Side-chain replacements in a minibinder against an AbiEii/AbiGii toxin family protein

The target was a nucleotidyl transferase AbiEii/AbiGii toxin family protein from an uncultured Roseobacter sp., possibly a single domain of it.

Target sequence: MPECTFWEKATAIHAYCLKGTFCGGGRCARHWYDLDCLDCIAIASEAIVDCRLAEDFANHKQHFFRETDQDGNVINCQAAVSGALYLIPSGEALEALTHDYQRMREAGLLQSDVLSFDTPIERTSNPQDRANAAHN

Starting minibinder: GESVYEIFKRKARELGIPPDYKLEMHIAFRKDYLEDKLYYGELSKKELDKLIEESLKEFKKYLEQQ

Modelled complex:
Amino acid sequence: MPECTFWEKATAIHAYCLKGTFCGGGRCARHWYDLDCLDCIAIASEAIVDCRLAEDFANHKQHFFRETDQDGNVINCQAAVSGALYLIPSGEALEALTHDYQRMREAGLLQSDVLSFDTPIERTSNPQDRANAAHN
Amino acid sequence: GESVYEIFKRKARELGIPPDYKLEMHIAFRKDYLEDKLYYGELSKKELDKLIEESLKEFKKYLEQQ
């Protein structure tokens, strides 16, 4: 189900933003690219309005894929799907993701005419705001 | 042969797990990771089969607790 894919990408991004640092070796910037693609085809809008799916998704992730931030606090997936979604990285994490995105583009791993990570980031504020507004 | 998705669906049916959106969610979290492991030779087909079965048994327990 593509709505499950939206929440998978959104909660992965949320957890990454709360961890605050990029460890390297990953293709983490792909999550922002994929989320933007899902929003362009209206999958985000369908996922955001399905509150039962979002709750079941958060319960599933919390049970099977529990994560902690760099301070050892459990990352709250229920908050992420119910009005406290955080998709915009800052500081060192943003710098690392910007370089990761550029490397992925140079390696041909992204099908996009978008040259800068700033564009997926700017676009991501829209589904973030819509998801948070739908739940308060 | 069977894809990772097809193995999940077959084994879920054998375990009596409803073919609904909760099952699709369970598969979605795991399919790409397992496909990557298989592609890079980090997982054999036999190991894949066992991991999927084990994950579905845990999922069935989770559903029973809901």

Every structure and binding outcome described here was predicted by computation, and none was measured.

The first variant, M25A, was predicted to weaken binding greatly relative to the starting design, which served as the reference until something surpassed it. Met25, on the binder's second helix, had rested against the target's Cys4, Asp56, Phe57 and His60. With alanine, no reliable complex could be modelled. A methyl group probably could not fill the space that the long, flexible methionine had occupied.

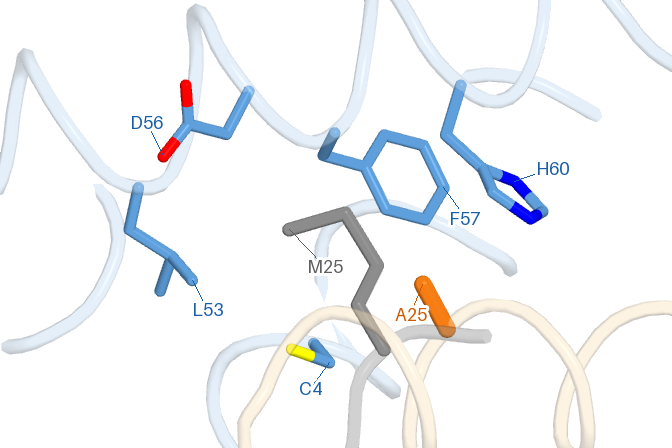
M25A beside the target's Cys4, Asp56, Phe57 and His60, with the old side chain gray, the new one orange and target residues blue. In every panel, a dashed line is a polar contact in that particular model; some don't hold up in repeat predictions, and the text doesn't count them.

A28N, on the same helix, was expected to give a stronger binder and became the reference. Alanine had grazed the target's Glu8, whereas asparagine grazed its Met1, and the binder's Phe59 lost contact with the target's Phe64. These contacts did not explain the gain.

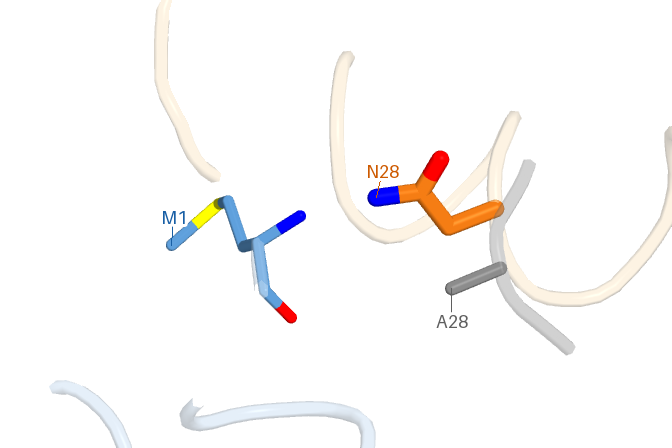
A28N with the target's Met1.

Predicted binding stayed about the same with Y40V, which was not kept. Neither the large aromatic ring nor the small branched valine, late in the second helix, touched the target consistently.

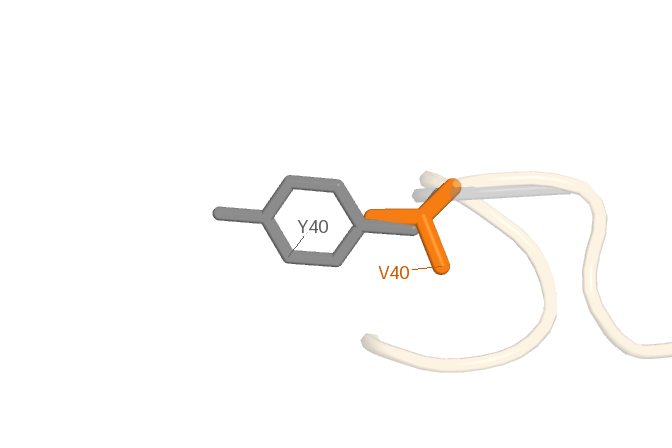
Y40V, with no target residue near enough to draw.

Together, F8I, F29I, R30M and Y40V were predicted to strengthen binding, and this variant became the reference. The binder shifted on the target. Like the phenylalanine before it, Ile29 lay against the target's Phe57, Lys61 and Phe65, but it exchanged contact with His60 for Glu8. Met30 kept the arginine's contact with the target's Phe65 but not its hydrogen bond to His60. That histidine now bonded to the binder's His26, which also settled against the target's Phe64 and Phe65, while the binder's Tyr62 lost its bond to the His60 backbone. Val40 brushed the target's loop from Gly24 to Gly26, and position 8, on the first helix, stayed out of the interface. Flexible or branched nonpolar groups may have suited the aromatic patch, but no single replacement could be credited.

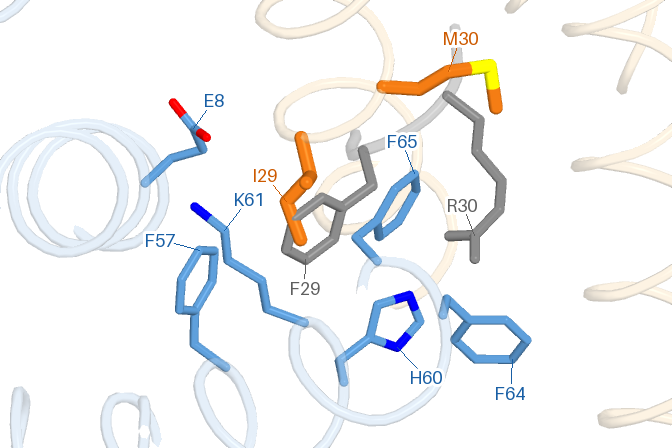
F29I and R30M among the target's Glu8, Phe57, His60, Lys61, Phe64 and Phe65.

Q65E left expected binding essentially unchanged and was set aside. It added a negative charge near the end of the binder's third helix, where neither side chain had a steady partner on the target.

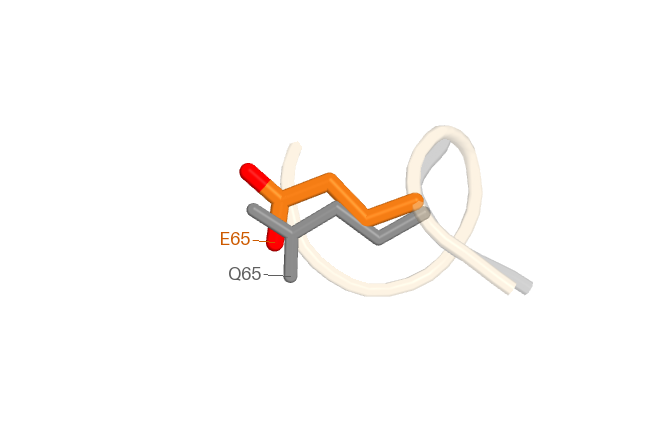
Q65E, with no target residue within drawing range.

The variant carrying D32E, E35R, E58A and F59D was expected to be a much weaker binder. Glu32 preserved the aspartate's salt bridge to the target's Lys9 and added one to its Arg30, but lost contact with His31 and remained near the like-charged Glu8. Glu35 had paired with the target's Arg30, whereas Arg35 put positive charge near both that residue and Lys9. On the third helix, Ala58 only skimmed the target's Phe64, which the glutamate had leaned on. Asp59 hydrogen-bonded to the target's His60 in place of a ring that had covered His60 and Phe64. Repulsion and lost nonpolar contact were both plausible causes.

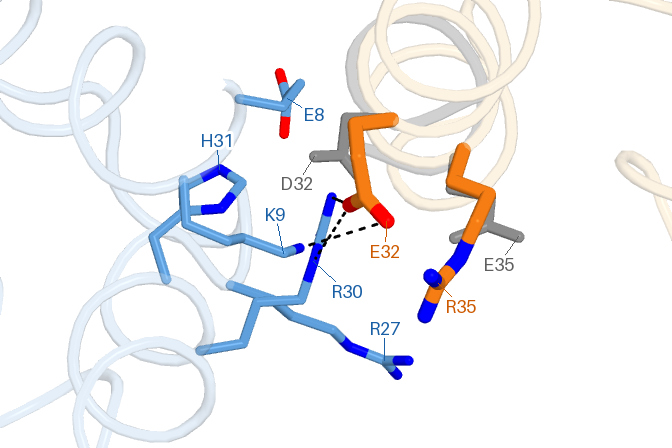
D32E and E35R near the target's Glu8, Lys9, Arg27, Arg30 and His31.

A large drop in binding was predicted for H26F, I29F, Y39L and Y62R combined, and no dependable complex emerged. In the reference, the binder's His26 and Ile29 had met the target patch around Phe65, Tyr39 had lain on the target's Gly26 and Arg27, and Tyr62 on its His63 and Phe64. Phenylalanine could not reproduce the histidine's hydrogen bond, but with so much altered the cause remained open.

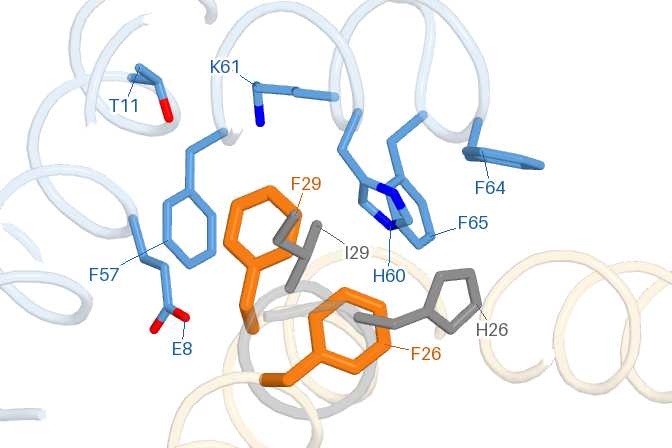
I29F and H26F with the target's Glu8, Phe57, His60, Lys61, Phe64 and Phe65.

Y39Q made little difference to predicted binding, so the reference stood. The tyrosine ring, late in the second helix, had rested on the target's Gly26 and Arg27, while glutamine only lightly touched these and the target's Arg30. Close contact with this loop was apparently dispensable.

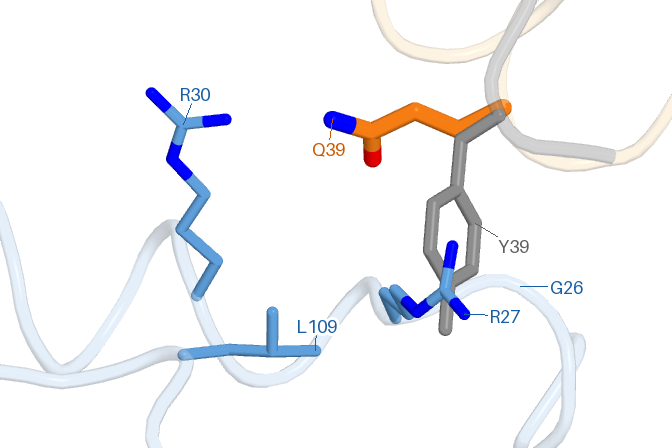
Y39Q beside the target's Gly26, Arg27, Arg30 and Leu109.

D36N was predicted to weaken binding. The binder's aspartate had hydrogen-bonded to the target's His31, whereas asparagine merely lay against it and bonded to Lys9 instead. Farther along the helix, Tyr21 lost its hydrogen bond to the target's Asp56, Met25 left Phe57 and Ile29 left Glu8, although new contacts formed with the target's Met1 and His60. The negative charge may have helped seat the helix beside the target's basic residues.

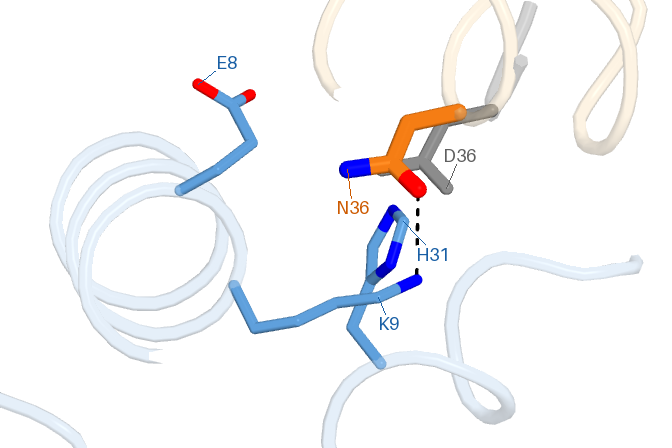
D36N near the target's Glu8, Lys9 and His31, with the old binder superimposed on the new pose.

With M25A, H26F, M30N and Y39F, the design was expected to be a far weaker binder, and its position on the target could not be established. The replacements affected side chains that had met the target's Phe57, His60, Phe65 and Arg27, among others. Since M25A alone had been just as disruptive in the starting design, the result said little about its companions.

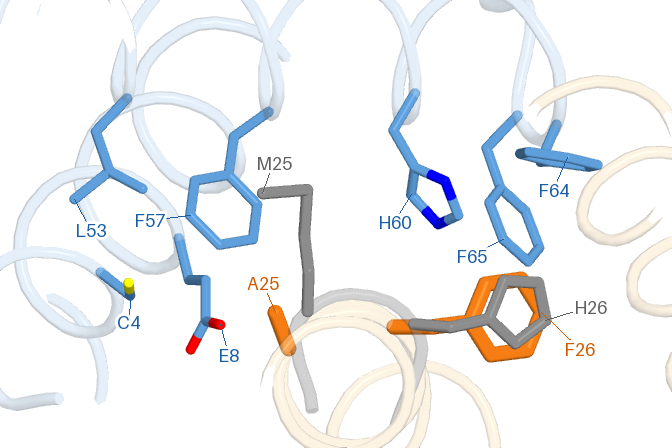
H26F and M25A with the target's Cys4, Leu53, Phe57, His60, Phe64 and Phe65.

On its own, Y39F was predicted to bind about as well as the reference and was not adopted. The ring stayed on the target's Gly26 and Arg27 and also reached Leu109, while the binder's Val40 pressed more closely on Gly26. As with glutamine here, changing the contacts at this edge seemed to matter little.

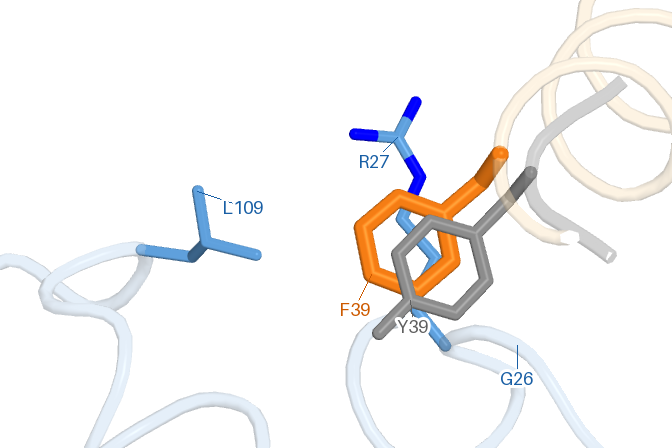
Y39F against the target's Gly26, Arg27 and Leu109.

The combination of Y21N, D32N, E35Q and F59I was predicted to weaken binding sharply. Tyr21 had touched the target's Met1 and hydrogen-bonded to Asp56, while the shorter asparagine had no lasting partner. The neutral amides at binder positions 32 and 35 gave up the salt bridges to the target's Lys9 and Arg30, and Ile59 held the target's Phe64 but not His60. The binder moved, its Asp36 pairing with Lys9 while approaching the like-charged Glu8, and its Met25 and His26 slipping off the target's Phe57 and Phe65, respectively. Any of these losses could have contributed.

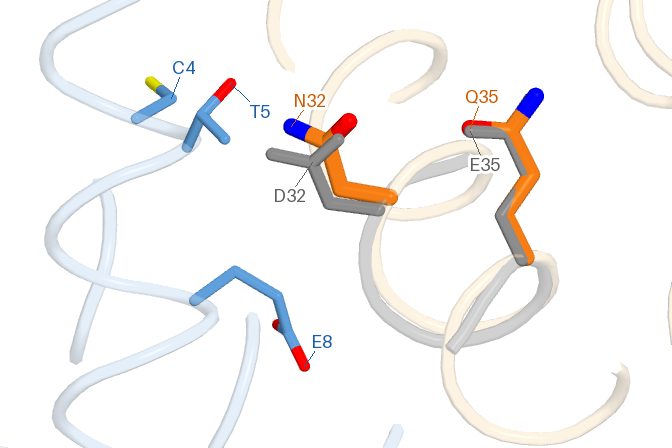
D32N and E35Q near the target's Cys4, Thr5 and Glu8, with the old binder overlaid on the new pose.

I8F, I29F, V40Y and E58D together were expected to make a much weaker binder, with no trustworthy complex. They restored the starting aromatic residues at binder positions 8, 29 and 40 and shortened the glutamate that had leaned on the target's Phe64. Phe29 had been accommodated in the starting design, so any difficulty with it probably depended on its neighbours, such as the binder's Met30. The individual effects could not be separated.

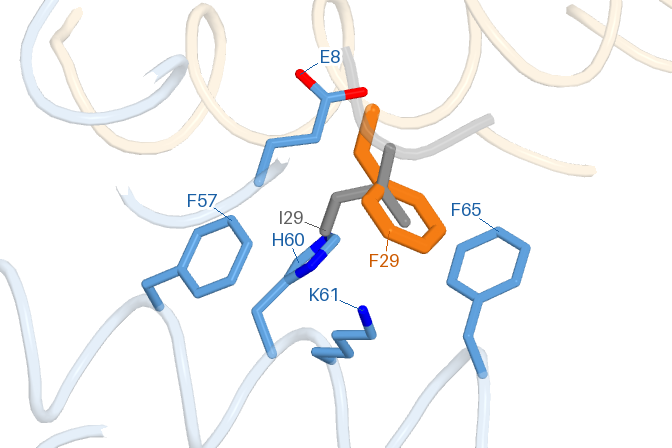
I29F among the target's Glu8, Phe57, His60, Lys61 and Phe65.

Weaker binding was predicted for S55M, on the third helix. Serine had only skimmed the target's Phe65. Methionine made fuller contact with it, but the binder's Glu58 lost its hold on the target's Phe64. The extra bulk may have nudged the helix away, offsetting the added contact.

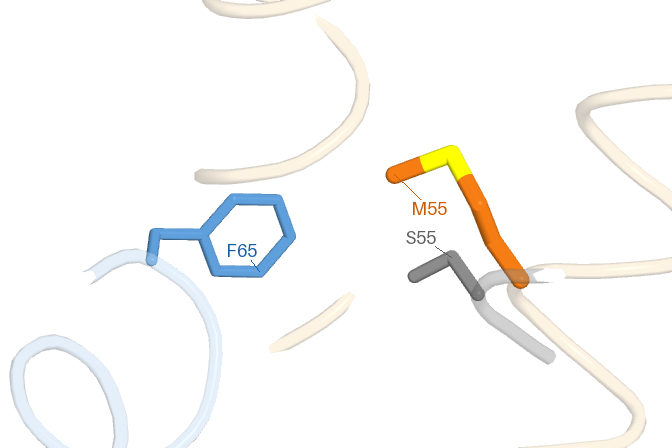
S55M beside the target's Phe65.

H26L was predicted to weaken binding severely. The binder's histidine had hydrogen-bonded to the target's His60 while lying against it, Phe64 and Phe65. With leucine, no reliable placement was found. A nonpolar side chain might seem suited to those rings, but it offered His60 no hydrogen-bonding partner.

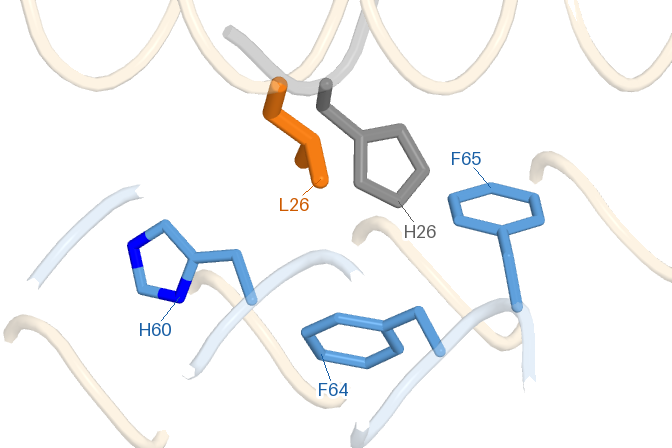
H26L with the target's His60, Phe64 and Phe65.

H26F alone was also expected to be a far weaker binder, again without a credible complex. Keeping a flat ring was evidently insufficient, which suggested that the site needed histidine's polar nitrogens, its compact shape or both. This replacement could by itself have accounted for the losses in the earlier variants containing it.

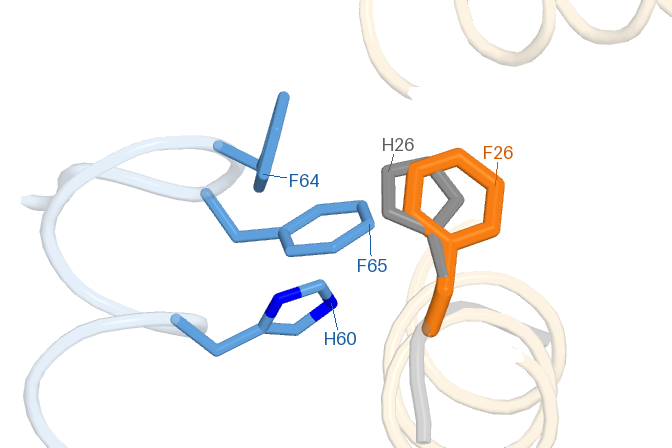
H26F with the target's His60, Phe64 and Phe65.

K45D was predicted to strengthen binding and became the reference. Neither side chain, at the start of the binder's third helix, steadily touched the target. Elsewhere, the binder's Asn28 gained contact with the target's Glu8, and Tyr39 with the target's Arg30. Aspartate often stabilizes the beginning of a helix, so an indirect effect was possible, but the contacts did not establish a cause.

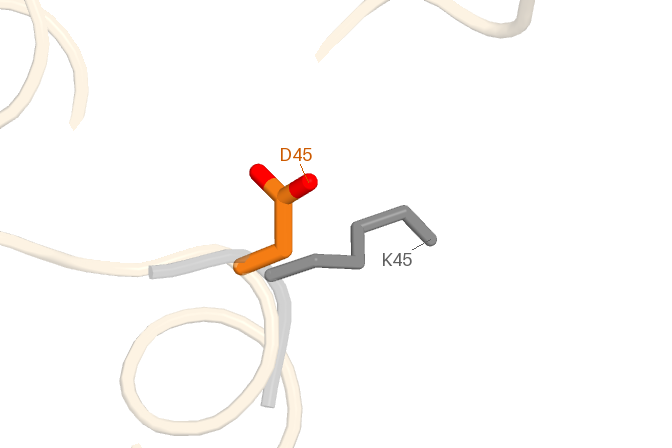
K45D, with no target residue close enough to draw.

That variant was the best overall, carrying F8I, A28N, F29I, R30M, Y40V and K45D. It was expected to be a far stronger binder than the starting design, and its interface was modelled with confidence.

Final minibinder: GESVYEIIKRKARELGIPPDYKLEMHINIMKDYLEDKLYVGELSDKELDKLIEESLKEFKKYLEQQ

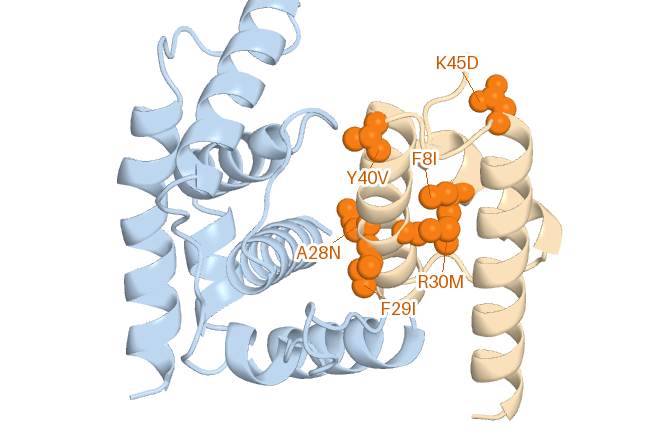
The final complex, with the target pale blue, the binder pale orange and side chains that differ from the start as orange spheres.

The predictions favored a second helix anchored on the target's patch of Phe57, His60, Phe64 and Phe65. The clearest preferences were for the long nonpolar Met25 over alanine, and for the hydrogen-bonding His26 over leucine or phenylalanine. The binder's Ile29 and Met30 added nonpolar contact, and its Glu58, Phe59 and Tyr62 covered the target's Phe64, although none was tested alone. Nearby, the binder's Tyr21 hydrogen-bonded to the target's Asp56, and Asn28 to Thr5.

Farther along that helix, the predictions favored acidic side chains facing the target's basic residues. In the final model, the binder's Asp32 paired with the target's Lys9, and Glu35 and Asp36 with its Arg30, while Asp36 also hydrogen-bonded to the target's Tyr16 and His31. Only the preference at position 36 was isolated. Binder positions 39, 40 and 65 tolerated the single replacements tried, and aspartate was preferred to lysine at 45. The changes to avoid, by these predictions, were shrinking Met25, making position 26 nonpolar, neutralizing or reversing the acidic stretch, and adding bulk at position 55.